# Reshaping a minibinder for a bacterial FkbM domain protein

A tryptophan at the start of a largely hydrophobic helix marks this site on a bacterial methyltransferase FkbM domain-containing protein. Structures and outcomes here are computed rather than measured, so every verdict on binding comes from a predicted interface.

Target: MADDKFYAQFGEDKILYDIFKNMQHGICVEVGGYDGVTGSNTYFFEKLGWQCLVIEPMPEYCKKIRAVRNCDVAEIAASDTKGEVVFHVAEGVETLSTIEEDTKHFERINKEGGTGINKIQVKTDLLTNILLERGIDRVDFLTLDVEWHELRALKGLSLDRIQIRLLIVEDASFGRDRGVKNFLKDHSYVRFKRTGCNDWYTKKDDPLVTWWSVIATEVPIFLYVVKQKIKPFVPRWLKRS

Starting binder: ESEYLERLKKDPALLKAFKEYFKSIVKKSKSPKAAKYAKIDLSKLSAEELVKAYKDYFDDFRSD

Modelled complex:
């Protein structure tokens, strides 16, 4: 069972399994669930018997997740405020969605063959509230992929009330936007690994944080950012696989 | 870790990038301990000397 299949986009669940291989009943949270299977960081762990929570604002995706997963599913957008927002859904390009309207994002959807944007109201809440309502105050790993809204989601997460060992956060800017890194550094979390566009953070005193793991991660990112200062980057919403 | 040091010895561009990265993070640091690292002329360090200096910086960083 544990060796059957991995699902994560860049092998993150395999790496997480190596880190946690002696733990049978961990707790993991996946913010941004999509269909619950494709690229899932948590589905492998659900099959191992871990407690999983998938947080996904889109009703259509939540329906797909609930059809295949047996874990808890929160139909809500993780944000820095509790309320409701307009969630924009591009027809014909269903994997390209955003919480707020972005003129450049909308122009790219139309350019990529989208027929238009539909509006759906979705609920928002702070990650702290979402987790505490479910009795979760300790998480072994949390993954965050919410289409450029990662910092806003993190601002709703009280890292002194919720103990999280590992945070894996998508960075579609590949280091050009330092907002997430700076926010987590202020809470004693250090980037020590990158897989594809996903940055790995843990507490600075964690055994995974060594001088060479940090340097092996940070120096290539630093070099990439220097080389890319004059070029636009490809938005993540244009890529599928 | 000894594998990363061997990469530094074999790759002058990586060594240079590490030096520039180290200089950048020292400049941005708010820690009083960072001042001693700002005095080091990193351009003259061998790979071994650079790693030793960074390890000392890293230990200071983790203790803060």
């Amino acid at each position: 069972m544990a060796d059957d299949k991995f699902y994560a986009q860049f092998g993150e669940d395999k790496i997480l399994y190596d880190i946690f291989k002696n733990m049978q009943h961990g707790i993991c949270v996946e913010v941004g669930g999509y269909d619950g299977v494709t690229g899932s960081n948590t589905y492998f762990f659900e099959k191992l018997g871990w407690q999983c929570l998938v947080i996904e604002p889109m009703p259509e995706y939540c329906k797909k997740i609930r059809a295949v997963r047996n874990c808890d599913v929160a139909e809500i957008a993780a944000s820095d405020t509790k309320g409701e927002v307009v969630f924009h859904v591009a027809e014909g390009v269903e994997t390209l969605s955003t919480i707020e309207e972005d003129t450049k994002h909308f122009e790219r959807i139309n350019k990529e063959g989208g027929t238009g944007i539909n509006k759906i109201q979705v609920k928002t809440d702070l990650l702290t509230n979402i987790l505490l309502e479910r009795g979760i105050d300790r998480v072994d790993f949390l993954t965050l992929d919410v289409e450029w809204h990662e910092l806003r989601a993190l601002k709703g997460l009280s890292l002194d009330r919720i103990q999280i060992r590992l945070l894996i956060v998508e960075d579609a800017s590949f280091g050009r936007d330092r907002g997430v890194k700076n926010f987590l550094k202020d809470h004693s979390y250090v980037r020590f690994k990158r897989t594809g566009c996903n940055d790995w953070y843990t507490k600075k005193d964690d055994p995974l944080v060594t001088w060479w793991s940090v340097i092996a991660t940070e120096v290539p990112i630093f070099l990439y950012v220097v080389k890319q200062k004059i070029k636009p980057f490809v938005p993540r919403w244009l890529k599928r696989s | 870790e000894s594998e990363y040091l061997e990469r530094l010895k074999k790759d002058p561009a990586l060594l240079k990038a590490f030096k520039e990265y180290f200089k950048s993070i020292v400049k941005k640091s708010k820690s009083p301990k960072a001042a001693k690292y700002a005095k080091i002329d990193l351009s003259k360090l061998s790979a071994e000397e650079l790693v030793k200096a960074y390890k000392d910086y890293f230990d200071d960083f983790r203790s803060d």

That tryptophan is the target's Trp211, which meets binder helices 1 and 4. Binder helix 2 lies farther along, against Ile215, Val219 and Phe222. Residues numbered up to 64 are the binder's, and higher numbers are the target's. Each step alters the working design, the best so far.

## E1G + R62S

True or false: the E1G + R62S variant is predicted to bind less tightly than the working design. False; binding is roughly equal. Terminal Glu1 packs against Trp211 and Trp212 and hydrogen-bonds to the latter, while Arg62 in helix 4 bonds to the target's backbone. Glycine and serine only graze the target, suggesting that these bonds are dispensable.

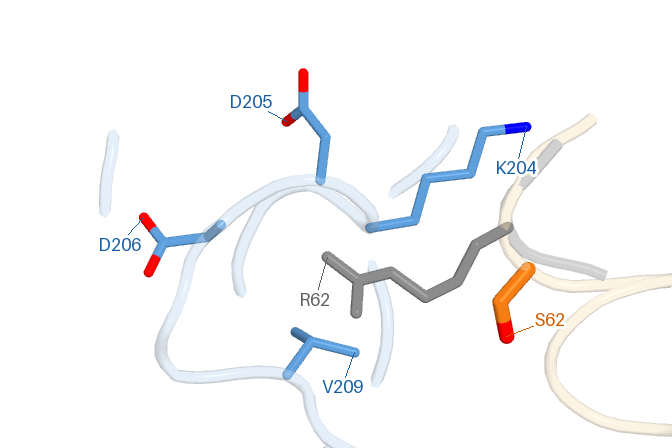
R62S near target Lys204 and Val209, with the old side chain gray, the new one orange and target residues blue. Throughout, dashed lines are the polar contacts of just the one model drawn; some don't hold up in repeat predictions, and the text doesn't count them.

## K28Q + F61M

Is predicted binding preserved with K28Q + F61M? Yes, essentially. In helix 2, glutamine trades Lys28's like-charge encounter with Arg178 for a hydrogen bond. In helix 4, methionine gives up Phe61's packing on Val190 and Lys204. The effects may cancel, or both may be small.

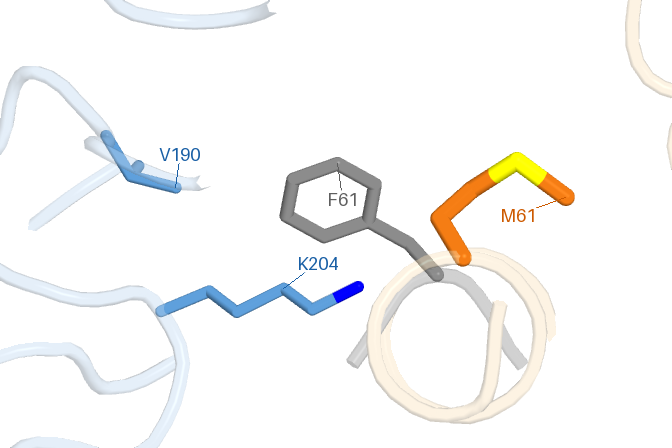
F61M beside target Val190 and Lys204.

## K55P + F61W

Say what K55P + F61W does to the modelled interaction. It loosens it greatly. Lys55 ordinarily rests on Trp211, but the variant has no reliable placement, so its contacts are unknown. Proline lacks a backbone amide hydrogen and plausibly disrupts helix 4, though this pair alone cannot assign blame.

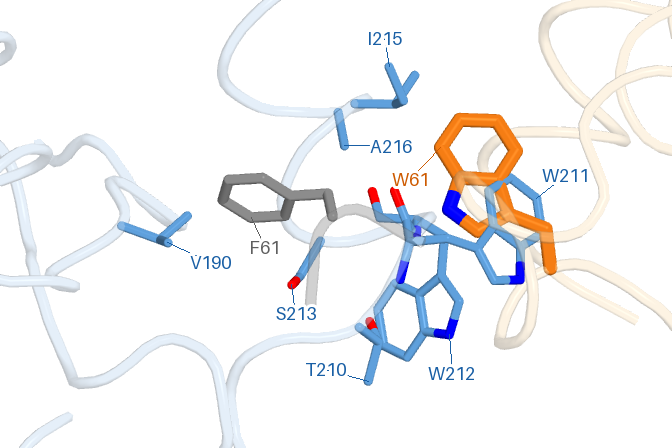
F61W, with the variant laid onto the earlier design's pose, and target Val190 and Trp211.

## F61W

In predicted binding, is F61W alone an improvement or a regression? Neither; it performs on par. Tryptophan keeps the packing on Val190 and Lys204 and adds a backbone hydrogen bond to Lys204. This tolerance implicates Pro55 in the previous step.

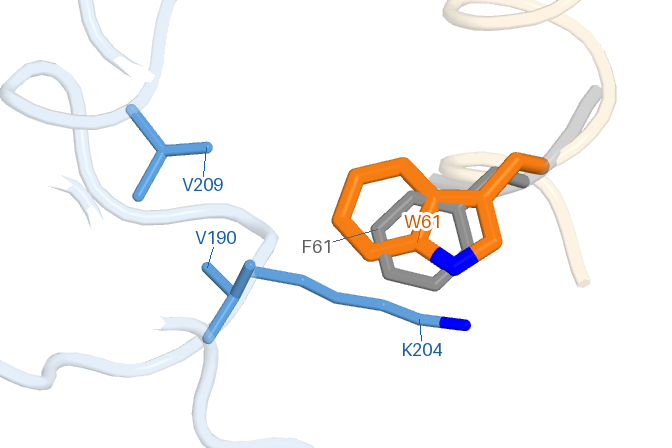
F61W beside target Val190, Lys204 and Val209.

## A17M + F58W

Would A17M + F58W be a predicted gain or loss for binding? A loss. In helix 2, methionine reaches Val219 and Leu223, which Ala17 only brushes. In helix 4, tryptophan keeps Phe58's neighbors Val209, Thr210, Trp211 and Val214, but Arg62 loses its bond to Val209. Either larger side chain may crowd the fit.

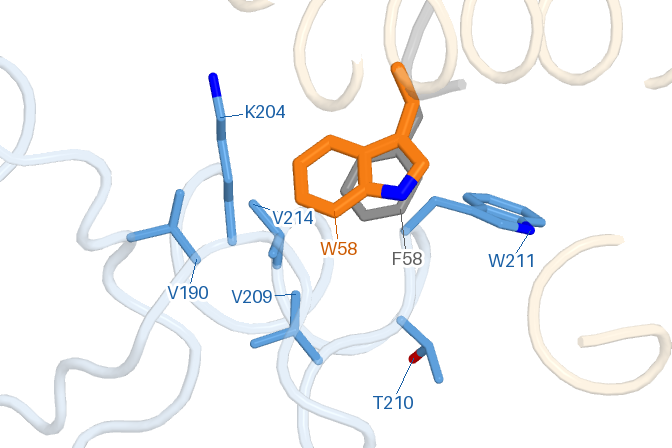
F58W among target Val209, Thr210, Trp211 and Val214.

## Y4P

Is Y4P predicted to bind worse than the working design? No, it's better. Tyr4 in helix 1 touches Trp211, Ile215 and Ala216. Proline instead meets Trp211 and Trp212, and Arg7 takes over from Glu1 in packing on Trp212. Proline is often tolerated near a helix's start, and its ring may sit well against the indoles. Y4P joins the working design.

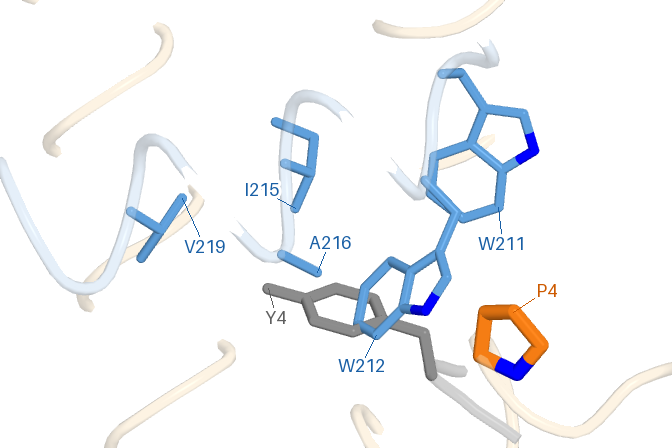
Y4P near target Trp211, Trp212, Ile215 and Ala216.

## F61W + D64Q

True or false: F61W + D64Q is expected to weaken binding. False; it stays about level. Trp61 reproduces the packing and the backbone bond to Lys204 that Phe61 now makes. Glutamine loses terminal Asp64's backbone bond to Lys204, which apparently matters little.

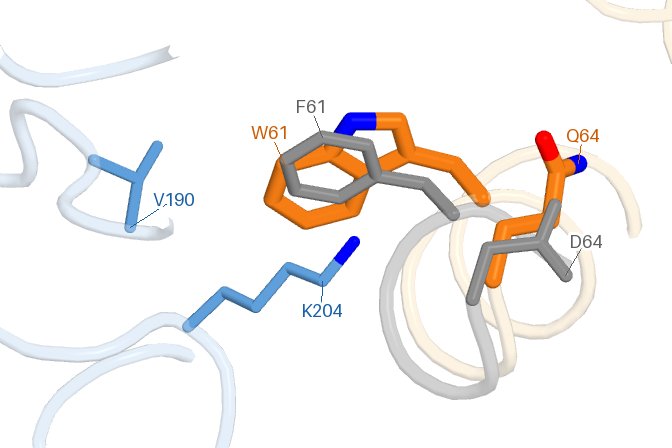
F61W + D64Q beside target Val190 and Lys204.

## A17P + Y21W

Does predicted binding hold up with A17P + Y21W? No, it's reduced. Ala17 now rests on Leu223, and proline adds Val219. Tryptophan retains Tyr21's contacts with Glu218, Val219 and Phe222 but exchanges Ile215 for Val214, which Phe58 releases. Proline may distort helix 2, or the larger ring may displace it.

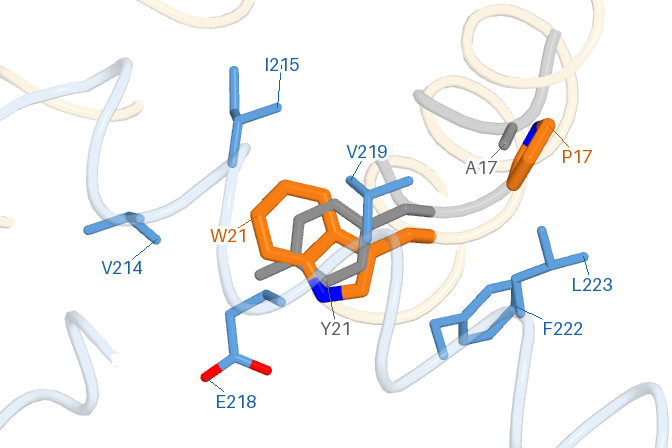
Y21W + A17P along target Val214, Ile215, Glu218, Val219, Phe222 and Leu223.

## F61W with Pro4 in place

Say what F61W alone now does to the predicted interaction. Nothing notable; the interaction holds. Trp61 matches Phe61's contacts with Val190 and Lys204, while Phe58 loses Val214. The extra ring seems to fit without adding anything.

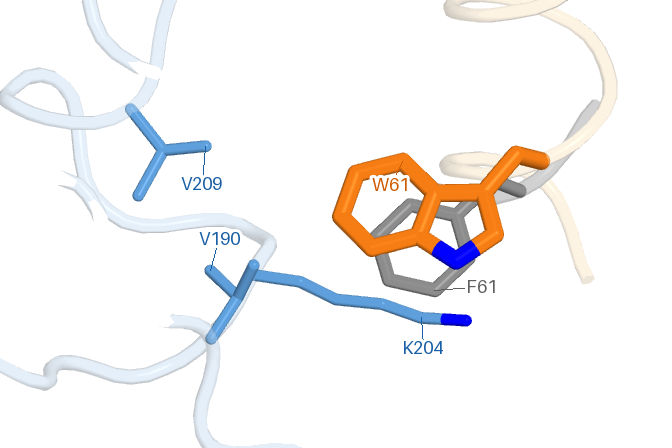
F61W near target Val190, Lys204 and Val209.

## V51M + K55Y

Is V51M + K55Y a predicted improvement or regression in binding? A large regression. Both helix 4 positions touch Trp211 before and after, while Arg7 leaves Trp212 and Ala17 leaves Leu223. These contacts hardly explain so large a drop, though added bulk around Trp211 might shift the binder.

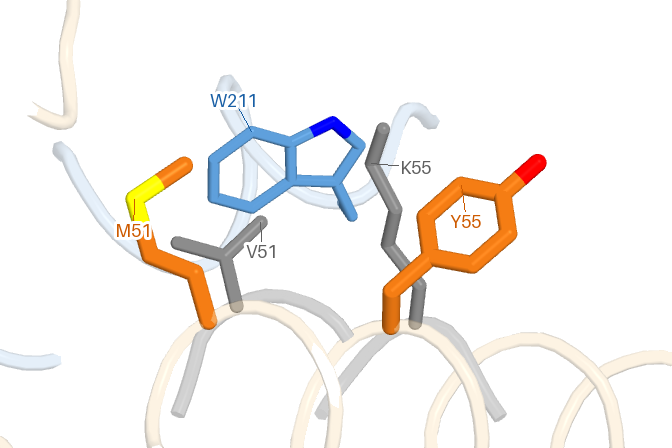
K55Y + V51M around target Trp211.

## E20F + F58V

Would E20F + F58V be a gain or a loss for modelled binding? A loss. Phenylalanine touches Phe222, as Glu20 in helix 2 does. Valine keeps none of Phe58's steady contacts, and Phe61 leaves Val190 and Lys204. Valine is probably too short to seat helix 4, although its effect is not isolated.

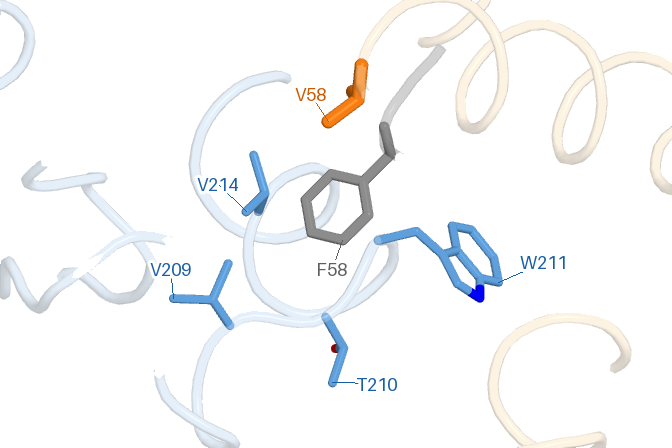
F58V facing target Val209, Thr210, Trp211 and Val214.

## F58Y

Is F58Y worse in predicted binding than the working design? Yes, worse. Tyrosine hydrogen-bonds to Val209's backbone and still touches Thr210 and Trp211, but it loses Val214, and Phe61's packing disappears. A single hydroxyl makes the difference. Together with the tryptophan and valine variants, this suggests a niche suited to phenylalanine's size and nonpolar ring.

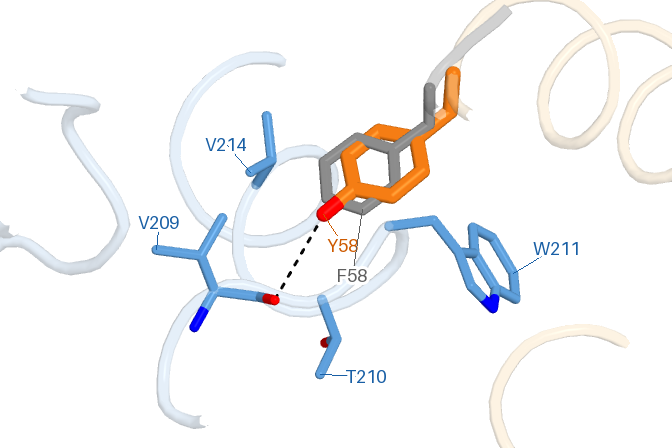
F58Y among target Val209, Thr210, Trp211 and Val214.

## R62K

True or false: R62K is predicted to bind less tightly than the working design. False; the two are roughly equal. Arg62 bonds to the backbone of Lys204, Asp205 and Val209, which lysine merely skims. As with serine, losing these probably exposed bonds costs little, perhaps because water can substitute.

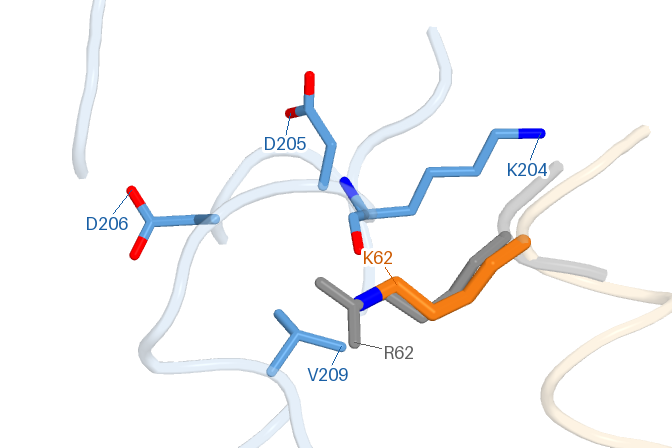
R62K beside target Lys204, Asp205, Asp206 and Val209.

## E20A

Is computed binding preserved with E20A? Yes, essentially. Alanine touches Phe222 as glutamate does, though Arg7 leaves Trp212. The carbons nearest the backbone seem sufficient here, with no need for a charge.

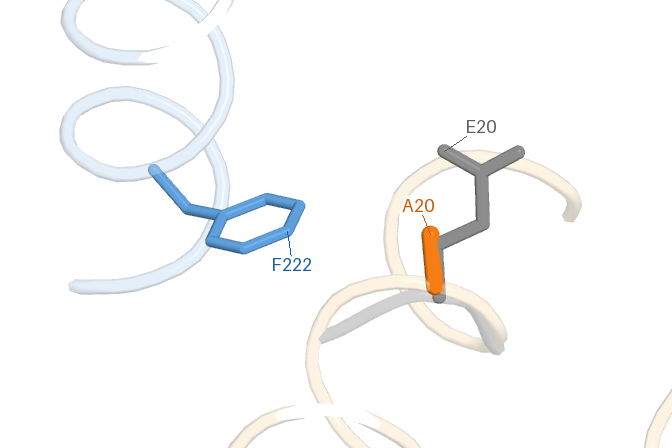
E20A against target Phe222.

## Y21H + F61Y

Say what Y21H + F61Y does to the predicted interaction. It loosens it sharply. Histidine loses Tyr21's contact with Ile215, and Ser24 leaves Phe222, while Tyr61 keeps Phe61's contacts. The smaller, more polar histidine is the likelier cause, though neither replacement is tested alone. Trp21 also misses Ile215, hinting that this contact matters.

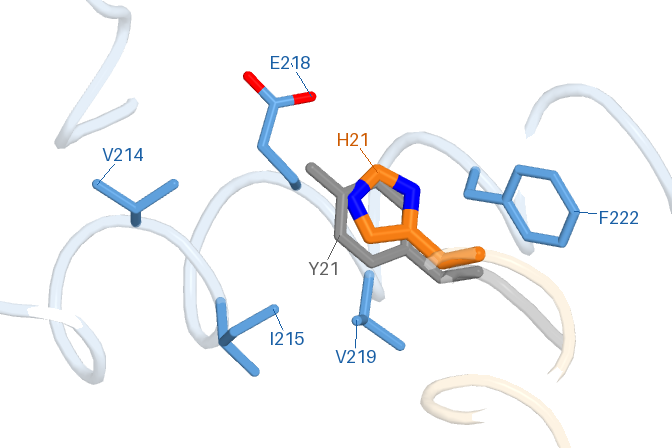
Y21H beside target Ile215, Glu218, Val219 and Phe222.

## A17G + F61W

In predicted binding, is A17G + F61W an improvement or a regression? An improvement. Glycine gives up Ala17's packing on Leu223, binder Leu14 gains Val219, and Trp61 keeps Phe61's contacts. Since F61W alone is neutral, the benefit likely comes from Gly17 or the combination. Removing the methyl may let helix 2 settle closer. Both replacements are kept.

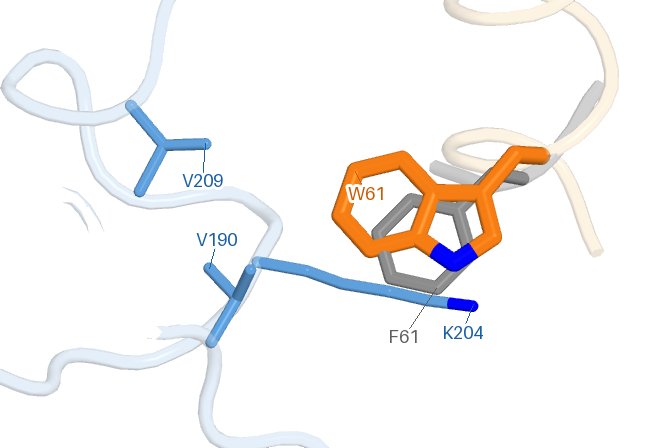
F61W next to target Val190, Lys204 and Val209.

## Y4P + A17G + F61W

The best design carries these three replacements. It is predicted to bind better than the starting binder, with a confidently modelled interface.

Final binder: ESEPLERLKKDPALLKGFKEYFKSIVKKSKSPKAAKYAKIDLSKLSAEELVKAYKDYFDDWRSD

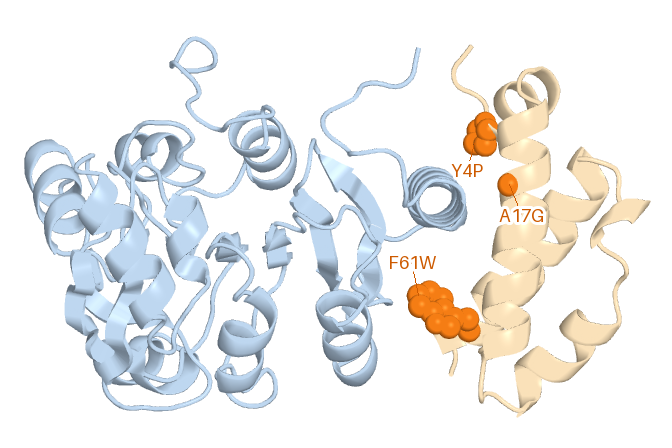
The whole final complex, with the target pale blue, the binder pale orange and side chains that differ from the start as orange spheres.

## What this target wants

The predictions favor close, mostly nonpolar packing along the target's helix. Around Trp211 and Trp212, they favor compact Pro4, supported by Arg7 and Leu8, and retaining Val51, Tyr54 and Lys55. Position 58 does best as phenylalanine. Toward Ile215, Val219 and Phe222, Leu14, Phe18 and Tyr21 carry the interface, with tyrosine apparently preferred at 21 and a minimal side chain at 17.

Position 61 accepts phenylalanine or tryptophan against Val190 and Lys204, while the polar side chains at 1, 20, 28, 62 and 64 appear negotiable. The predictions disfavor a hydroxyl on the ring at 58. With less certainty, since these replacements come in pairs, they also disfavor proline within helices 2 and 4, added bulk at 51 and 55, and resizing the rings at 21 and 58.